User: My target is a molybdopterin synthase sulfur carrier subunit from Actinomycetota: MPTILLFASAREAAGRAADMIPGSTLGEVLDEARLRFGGEFARVLAASRVWINGEMLHGDVDGIPCRAGDEIAVLPPISGG
The starting binder is an antibody Fv: VH: QVQLQESGPGLVKPSETLSLTCTVSGFIVGYHSWHWVRQAPGKGLEWLGVISPRLRIQYNTPFTSRLTISVDTSKNQFSLKLSSVTAADTAVYYCARSSYSAFRHWGQGTLVTVSS VL: EIVLTQSPDFQSVTPKEKVTITCRASQSAYNLLHWYQQKPDQSPKLLIKHVSQSMSGIPSRFSGSGSGTDFTLTINSLEAEDAATYYCQQGLDKPWTFGQGTKLEIK

The predicted pose of the binder on its target:
């Protein structure tokens, strides 16, 4: 399973810093995370950038394949900046 | 090629249990999230719930006490049971697969009529 | 729960005209707002995902726009085959919800 890593307000909204979330594509993993962690997390995620294995993703990320051992980072906007 | 197909009885008596099965081809059912959506005649679409990998389930709140969604991985199917039905449960029932919050794949729908 | 309100409920239109359907969300849906076409006795068909991303095979006359709480589906030159009911849907927060629908008929 991929691991989701949650920082700053994403961590606060989910109530944890990491979780293992099933899904075959990034879009499926993010859907599962929203359904699991609730509406505040869903709103934070919608405003966040997403990284996979240390690389920032741009554009439509829906169909990007996910595999076991992948690390997906959710990075909310930097406040004050 | 992806196909979803609903099956089950088209007529159910009031107070009994509505039971439907969605047969999936083109995906392994255990690796994806599967939804049930219904549409009463002449009305709009209503989301009922989802079953996710590792059998995680979320129901729309009004259905929590009556709705059961399950998966049969050996047959590549997922199912819906809705107990204690009334005429208000008469609808076309769709199974669907979501991707990044949109419903990309839909079954053809099956009409279930609740009538004595 | 995020309530989606479409406008209009019904419209009778002439071919070649531009049609605009709106969807207003009770809370921000961000970009997780999608549009479906449903013809009589058929299942819904995803037209546009994530506000403005047309699905493969969808005619270019269909476009989507908007943000936050206000979203629009536009059909730039209506064709007779576009007579259908159109729904918006949000997948930000559970329960996932649909608008009440907009029925288009040909004059």
């Amino acid at each position: 399973m991929p691991t989701i890593l949650l920082f700053a307000s994403a961590r606060e909204a989910a109530g944890r810093a990491a979780d293992m979330i099933p899904g075959s594509t990034l879009g499926e993993v993010l859907d599962e995370a929203r359904l699991r962690f609730g509406g505040e997390f869903a709103r934070v995620l919608a405003a966040s950038r997403v990284w996979i294995n240390g690389e920032m993703l741009h554009g439509d990320v829906d169909g990007i394949p996910c595999r076991a051992g992948d690390e997906i980072a959710v990075l909310p906007p930097i406040s004050g900046g | 090629q992806v196909q979803l197909q609903e099956s089950g009885p088209g007529l159910v008596k009031p107070s009994e249990t509505l039971s439907l099965t969605c047969t999936v081809s083109g995906f392994i059912v255990g690796y994806h999230s599967w939804h049930w959506v219904r549409q009463a005649p002449g009305k709009g679409l209503e989301w009922l719930g989802v079953i996710s990998p590792r059998l995680r389930i979320q129901y729309n709140t009004p259905f929590t006490s009556r709705l059961t969604i399950s998966v049969d991985t050996s047959k590549n199917q997922f199912s819906l049971k809705l107990s204690s039905v009334t005429a208000a449960d008469t609808a076309v029932y769709y199974c669907a697969r979501s991707s990044y919050s949109a419903f990309r794949h839909w079954g053809q729908g099956t009409l279930v009529t609740v009538s004595s | 729960e995020i309530v989606l309100t479409q406008s209009p409920d019904f419209q009778s239109v002439t071919p070649k005209e531009k049609v605009t359907i709106t969807c207003r969300a009770s809370q921000s849906a961000y970009n997780l707002l999608h549009w479906y076409q449903q013809k009589p006795d058929q299942s819904p068909k995803l037209l546009i995902k994530h506000v403005s991303q047309s699905m493969s095979g969808i005619p270019s006359r269909f476009s989507g726009s908007g943000s936050g709480t206000d979203f629009t589906l536009t059909i730039n030159s209506l064709e007779a085959e576009d007579a259908a009911t159109y729904y918006c849907q949000q997948g930000l927060d559970k329960p996932w919800t649909f608008g009440q629908g907009t029925k288009l008929e040909i004059k």
Where does it sit?

Reply: On a largely helical, acidic face. Target E28, D31 and E32 meet the heavy-chain loops beside hydrophobic L35, the light chain covers R43 and A46, and both chains reach the loop bearing D60 and D62. All structures and binding outcomes here are computed, not measured. Binder residues carry H: or L:, target residues have no prefix, and numbering is sequential along each chain.

User: Is binding better after H:P53E, H:Q58Y and H:S101H, or not?

Reply: It's predicted to be worse. Originally, H:P53 rests against P22, H:Q58 meets L35, and the H:S101 backbone hydrogen-bonds to D31. The variant has no reliable pose to show which change hurts.

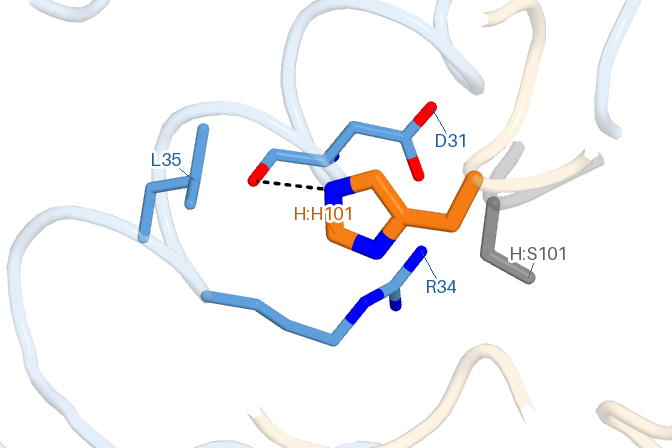
H:S101H near D31, R34 and L35, with the old side chain gray, the new one orange and target residues blue. The close-ups each come from a single predicted structure, whose polar contacts are dashed; only those that persist from model to model count as bonds in the text.

User: Is the H:S33H, H:S99N variant a poorer binder than the running best?

Reply: Yes, poorer in the prediction. H:S33 only grazes E32, while H:S99 hydrogen-bonds to D62. Asparagine might disturb that bond, but the new contacts are uncertain.

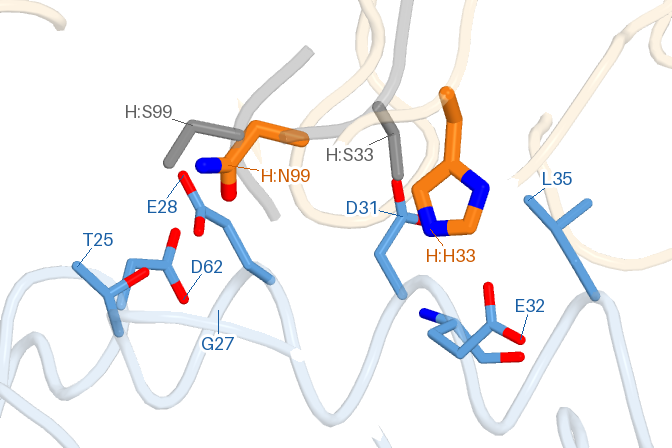
H:S33H and H:S99N near E28, E32 and D62.

User: Tell me whether H:Y31K with H:Y100G gains or loses affinity.

Reply: It loses much predicted affinity. H:Y31 skims S24 and E28, while H:Y100 in CDR-H3 lies against G27, L30, R34, V61 and D62. Two rings go at once and no dependable pose results, so neither change can be singled out.

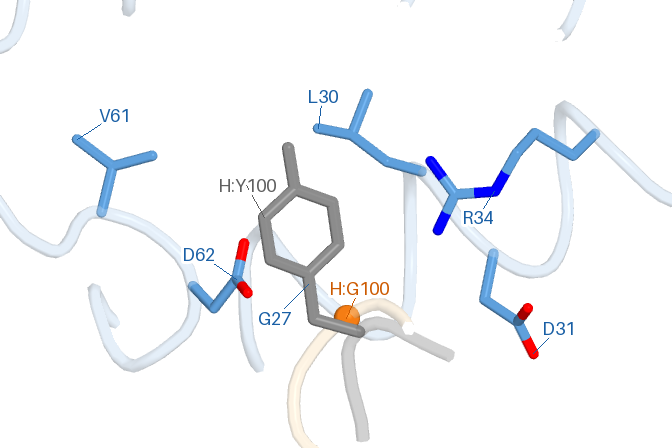
H:Y100G near G27, D31 and R34.

User: Do H:Y100G, H:S101G and L:K94H improve complementarity?

Reply: Yes, predicted binding improves greatly, making this the running best. Both glycines keep their backbone hydrogen bonds to D31, and L:H94 settles against L35, which the lysine hardly reaches. H:V50 and H:R56 also gain contact with L35 as L:W96 loses it, and L:H50 replaces H:S99 in bonding to D62. Perhaps a slimmer CDR-H3 lets neighbouring loops seat better, though H:Y100G also appears in the previous variant and cannot take the credit alone.

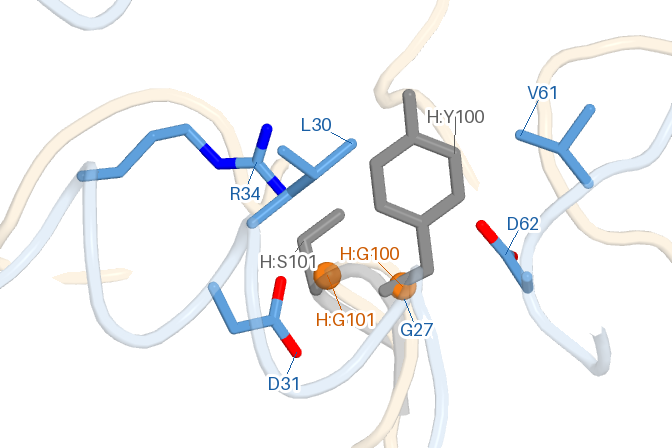
H:Y100G and H:S101G near G27, D31 and D62.

User: Would you expect H:S98G, L:Y30W and L:W96M to destabilise the complex?

Reply: Yes, severe destabilisation is predicted. L:Y30 lies against R43 and A46, whereas H:S98 and L:W96 only brush the target. That makes the tyrosine a suspect, but the variant cannot be placed reliably.

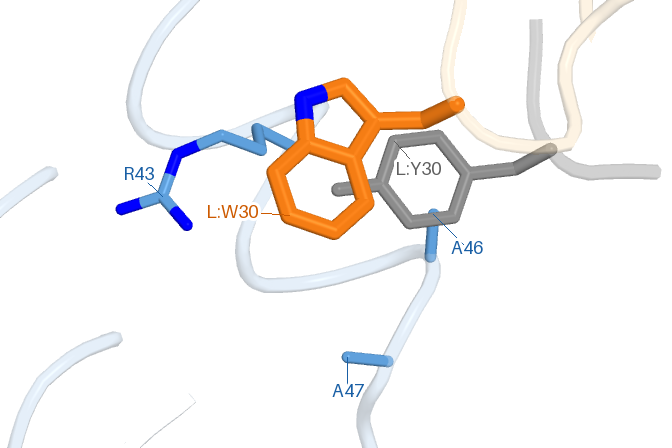
L:Y30W near R43, A46 and A47.

User: Is binding better after H:S98H, L:Y30W and L:L92Y?

Reply: No, it's predicted to be far worse. L:Y30 and L:L92 cover the helix at A42, R43 and A46. Larger rings might fit poorly there, although no trustworthy pose confirms it.

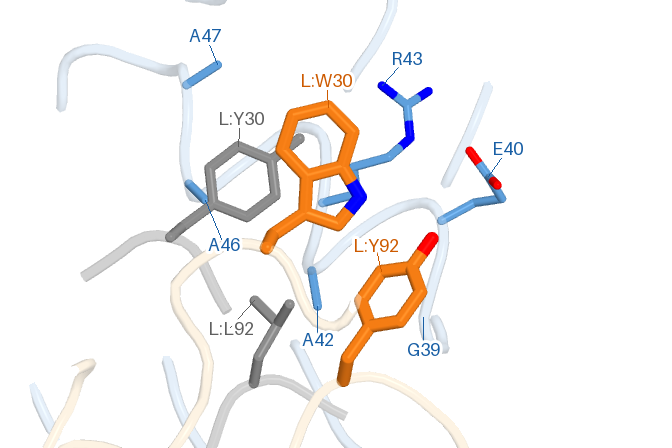
L:L92Y and L:Y30W near A42, R43 and A46.

User: Is the L:Y30G, L:L32H, L:W96F variant a poorer binder?

Reply: Yes, far poorer as modelled. Glycine removes the ring that covers R43 and A46, while the other changes alter marginal contacts with R34 and D31. How this variant sits is unresolved.

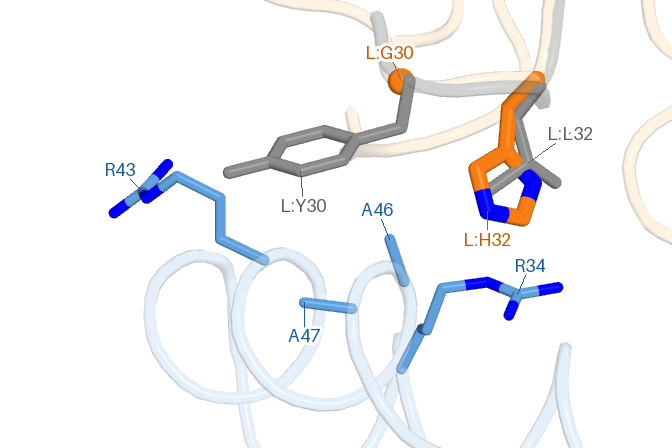
L:L32H and L:Y30G laid onto the earlier design's pose, near R34, R43 and A46.

User: Does H:S33H with H:R54S gain or lose affinity?

Reply: It gains a great deal of predicted affinity and becomes the running best. Where serine hardly reaches E32, H:H33 fits against E28, D31 and E32 and hydrogen-bonds to the E32 backbone. H:S54 gives up the arginine's contact with M1, keeps P22 and adds a hydrogen bond to E32, while H:R56 loses its salt bridge to E32. Close polar contacts seem to suit this acidic helix. Context apparently matters, given the poorer result for H:S33H with H:S99N in the starting design.

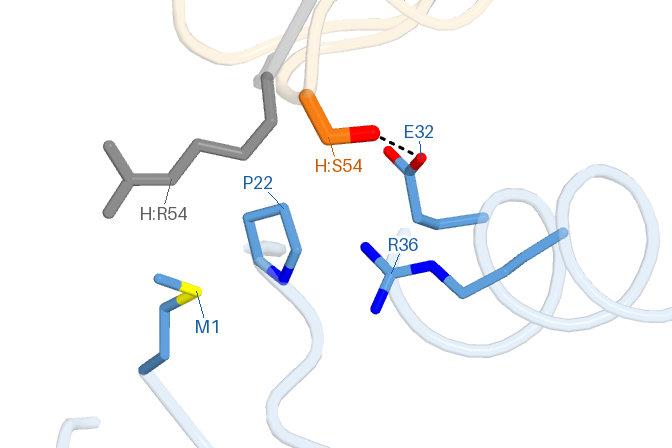
H:R54S near M1, P22 and E32.

User: Do H:V50Y, H:S98F and L:Y30N improve the fit?

Reply: No, predicted binding worsens sharply. H:V50 meets L35 and H:S98 sits at the edge of E28 and D31, so rings could crowd the helix. Asparagine also offers R43 and A46 less surface than tyrosine. Without a credible pose, these remain guesses.

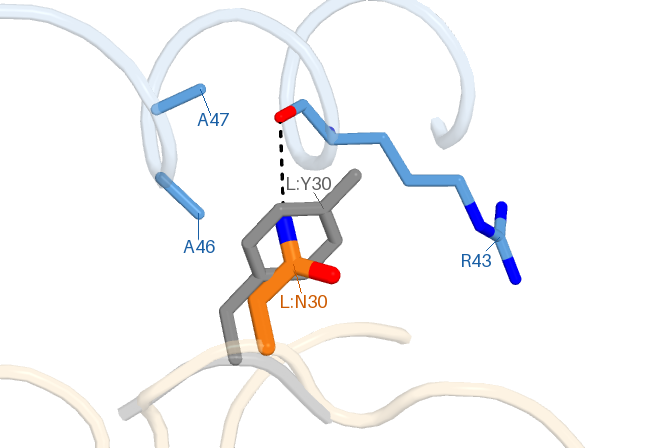
L:Y30N near R43, A46 and A47.

User: Would L:Q53K and L:H94I destabilise the complex?

Reply: Yes, it is expected to be less stable. Isoleucine keeps the histidine's contact with L35, but lysine loses the glutamine's hold on D60 despite its complementary charge. L:H50 also loses packing against D62, and the backbone bond from H:G100 to G27 disappears.

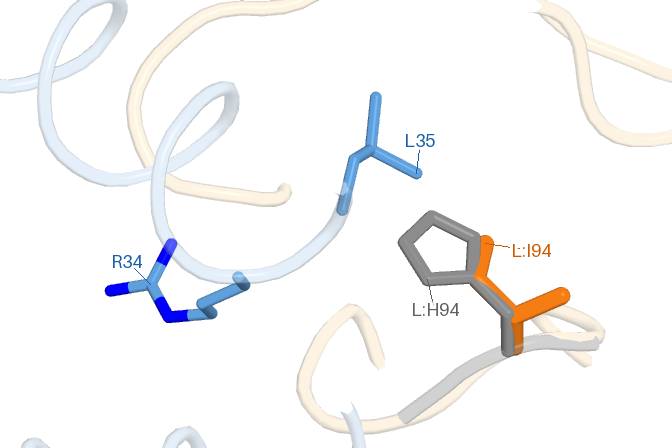
L:H94I near R34 and L35.

User: Is binding better after H:G100R and L:Y30L, or not?

Reply: It's much worse in the prediction. H:G100 bonds to G27 and D31 through its backbone, and arginine may obstruct that close approach. The L:Y30 ring goes too, however, and the resulting arrangement is uncertain.

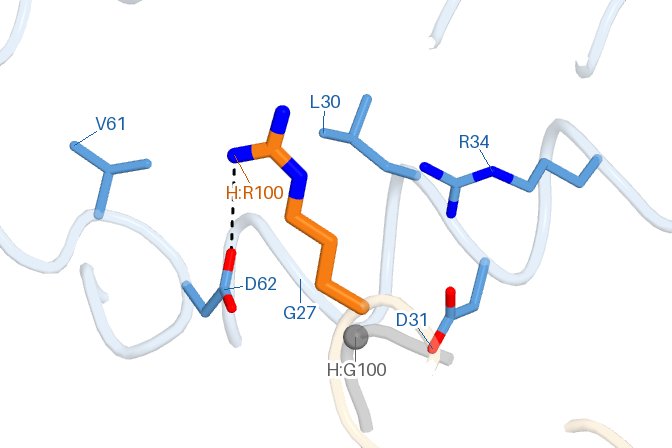
H:G100R near G27, D31 and D62.

User: Do H:H32N, L:Y30W and L:H50K make a poorer binder?

Reply: Yes, a far poorer one is predicted. Asparagine loses the H:H32 hydrogen bond to E28, and tryptophan covers A46 and A47 instead of R43 and A46. L:K50 turns a hydrogen bond with D62 into a salt bridge, apparently too little compensation, especially as H:G100 lets go of G27.

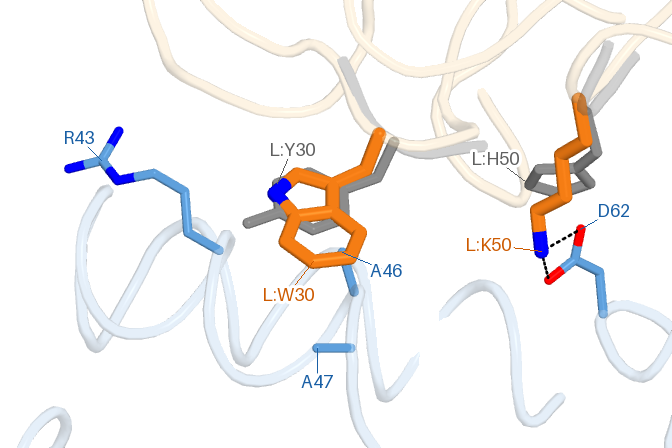
L:Y30W and L:H50K near R43, A46, A47 and D62.

User: Tell me whether H:Q58F with H:G100L gains or loses affinity.

Reply: It loses predicted affinity. Phenylalanine meets L35 more fully than glutamine, leucine touches G27, L30 and D62, and H:H33 gains bonds to E28. Yet the backbone bond to G27 goes, along with the L:H50 contacts to D62. Those interactions may be worth more than added hydrophobic bulk.

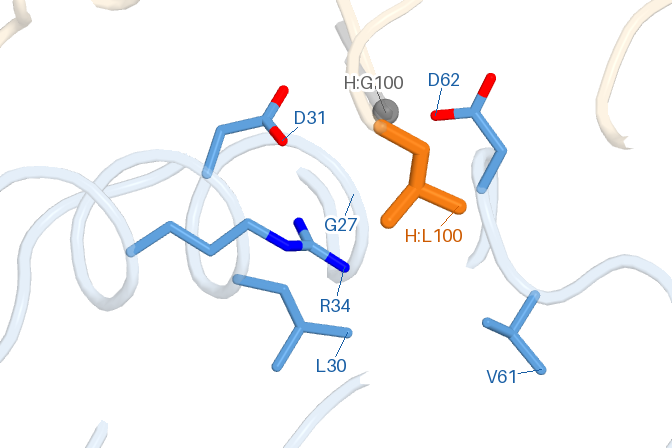
H:G100L near G27, L30 and D62.

User: Do H:R97F, L:Y30L and L:K49T improve complementarity?

Reply: No, modelled binding worsens greatly. Leucine still covers R43 and A46, but the salt bridges from H:R97 to E28 and from framework L:K49 to D60 and D62 vanish. Phenylalanine merely leans on E28, and threonine scarcely reaches D60. Losing charge pairing probably outweighs the extra hydrogen bonds H:H33 makes.

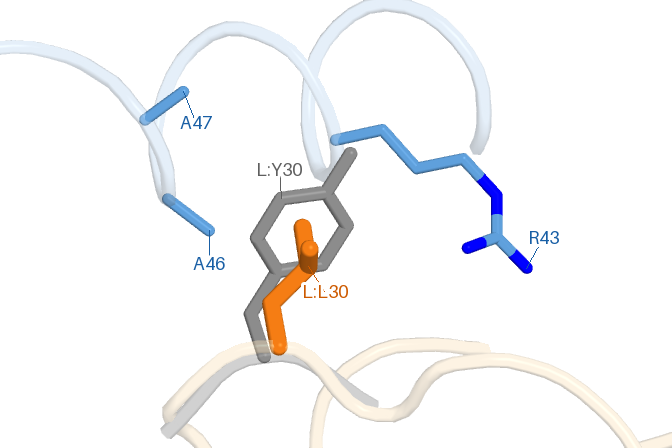
L:Y30L near R43, A46 and A47.

User: Would you expect H:H33N, H:R56Q and L:Q53Y to destabilise the complex?

Reply: No, predicted stability is about the same, and the running best stays. Asparagine trades the histidine's contacts for a bond to the E28 backbone. Glutamine keeps L35 while removing a positive charge beside R36, and tyrosine retains contact with D60. New bonds from H:S54 to R36, and from H:S98 and H:S99 to D31, may offset the lost packing.

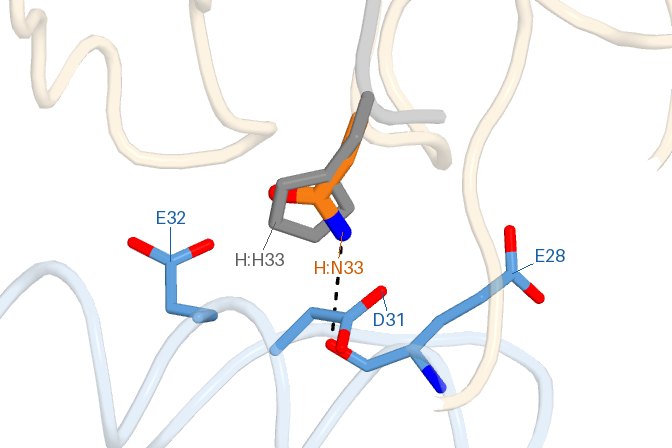
H:H33N near E28, D31 and E32.

User: Is binding better after H:Y31R, H:G101K and L:Y30F?

Reply: No, it's computed to be far worse. H:Y31 only grazes E28, but H:G101 holds its backbone against D31, where lysine may not fit. Phenylalanine removes just the hydroxyl from L:Y30. With no reliable pose, the cause stays open.

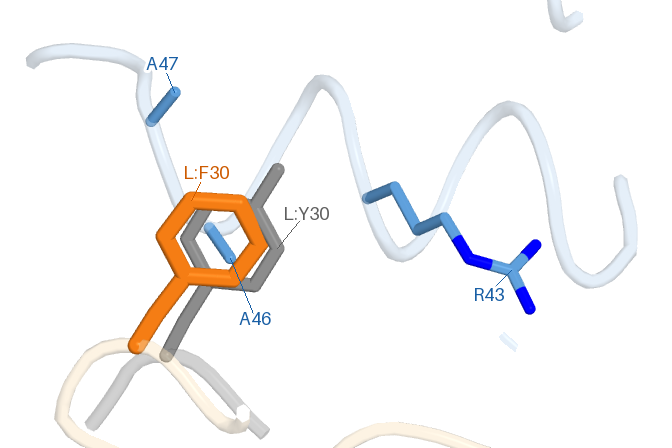
L:Y30F near R43, A46 and A47.

User: Is the H:H33N, H:P53R, H:S98Y variant poorer than the running best?

Reply: Yes, far poorer by prediction. Arginine keeps the proline's P22 contact and adds G23, a hydrogen bond to S24 and a salt bridge to E28. Tyrosine presses on D31, which serine only skims. But asparagine hardly engages the helix, H:V50 and H:R56 leave L35, and H:G100 loses G27. The bulkier residues may unseat the heavy chain, despite new light-chain contacts with L35 and G39.

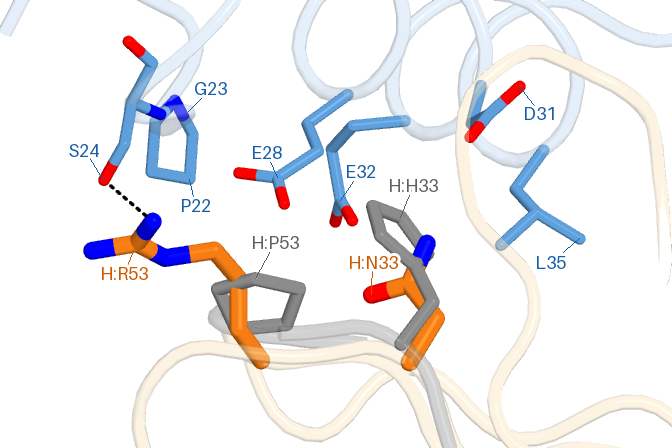
H:P53R and H:H33N near P22, S24, E28 and E32.

User: Which design ranks highest, and what does this target want?

Reply: The one carrying H:S33H, H:R54S, H:Y100G, H:S101G and L:K94H, which has a confidently modelled interface and far better predicted binding than the start: VH: QVQLQESGPGLVKPSETLSLTCTVSGFIVGYHHWHWVRQAPGKGLEWLGVISPSLRIQYNTPFTSRLTISVDTSKNQFSLKLSSVTAADTAVYYCARSSGGAFRHWGQGTLVTVSS VL: EIVLTQSPDFQSVTPKEKVTITCRASQSAYNLLHWYQQKPDQSPKLLIKHVSQSMSGIPSRFSGSGSGTDFTLTINSLEAEDAATYYCQQGLDHPWTFGQGTKLEIK

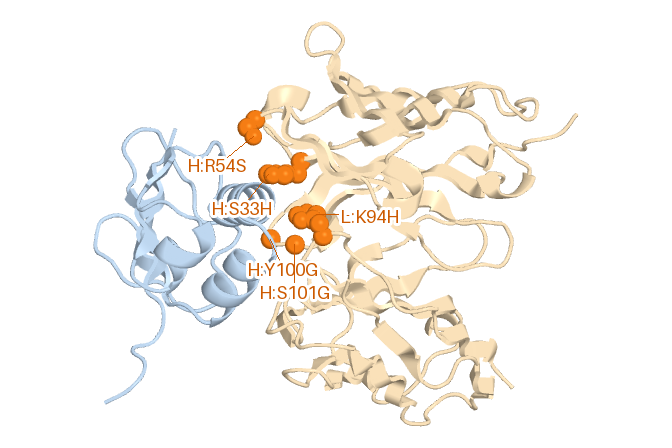
The whole final complex, target pale blue and binder pale orange, with side chains that differ from the start as orange spheres.

The predictions favor glycines at H:G100 and H:G101, presenting backbone to G27 and D31. Around E28 and E32 they favor the hydrogen-bonding side chains H:H32, H:H33, H:S52 and H:S54, with asparagine tolerated in place of H:H33 in one combination. Charges pair H:R97 with E28, L:K49 with D60 and D62, and L:D93 with R43. L:H50 bonds to D62, H:V50 and L:H94 give L35 a packing surface, and the L:Y30 ring covers R43 and A46.

They disfavor adding bulk to CDR-H3 or removing the H:R97 and L:K49 charges. Every variant replacing L:Y30 or H:S98 ranks far worse, though always alongside other changes, so these preferences are inferences from combinations.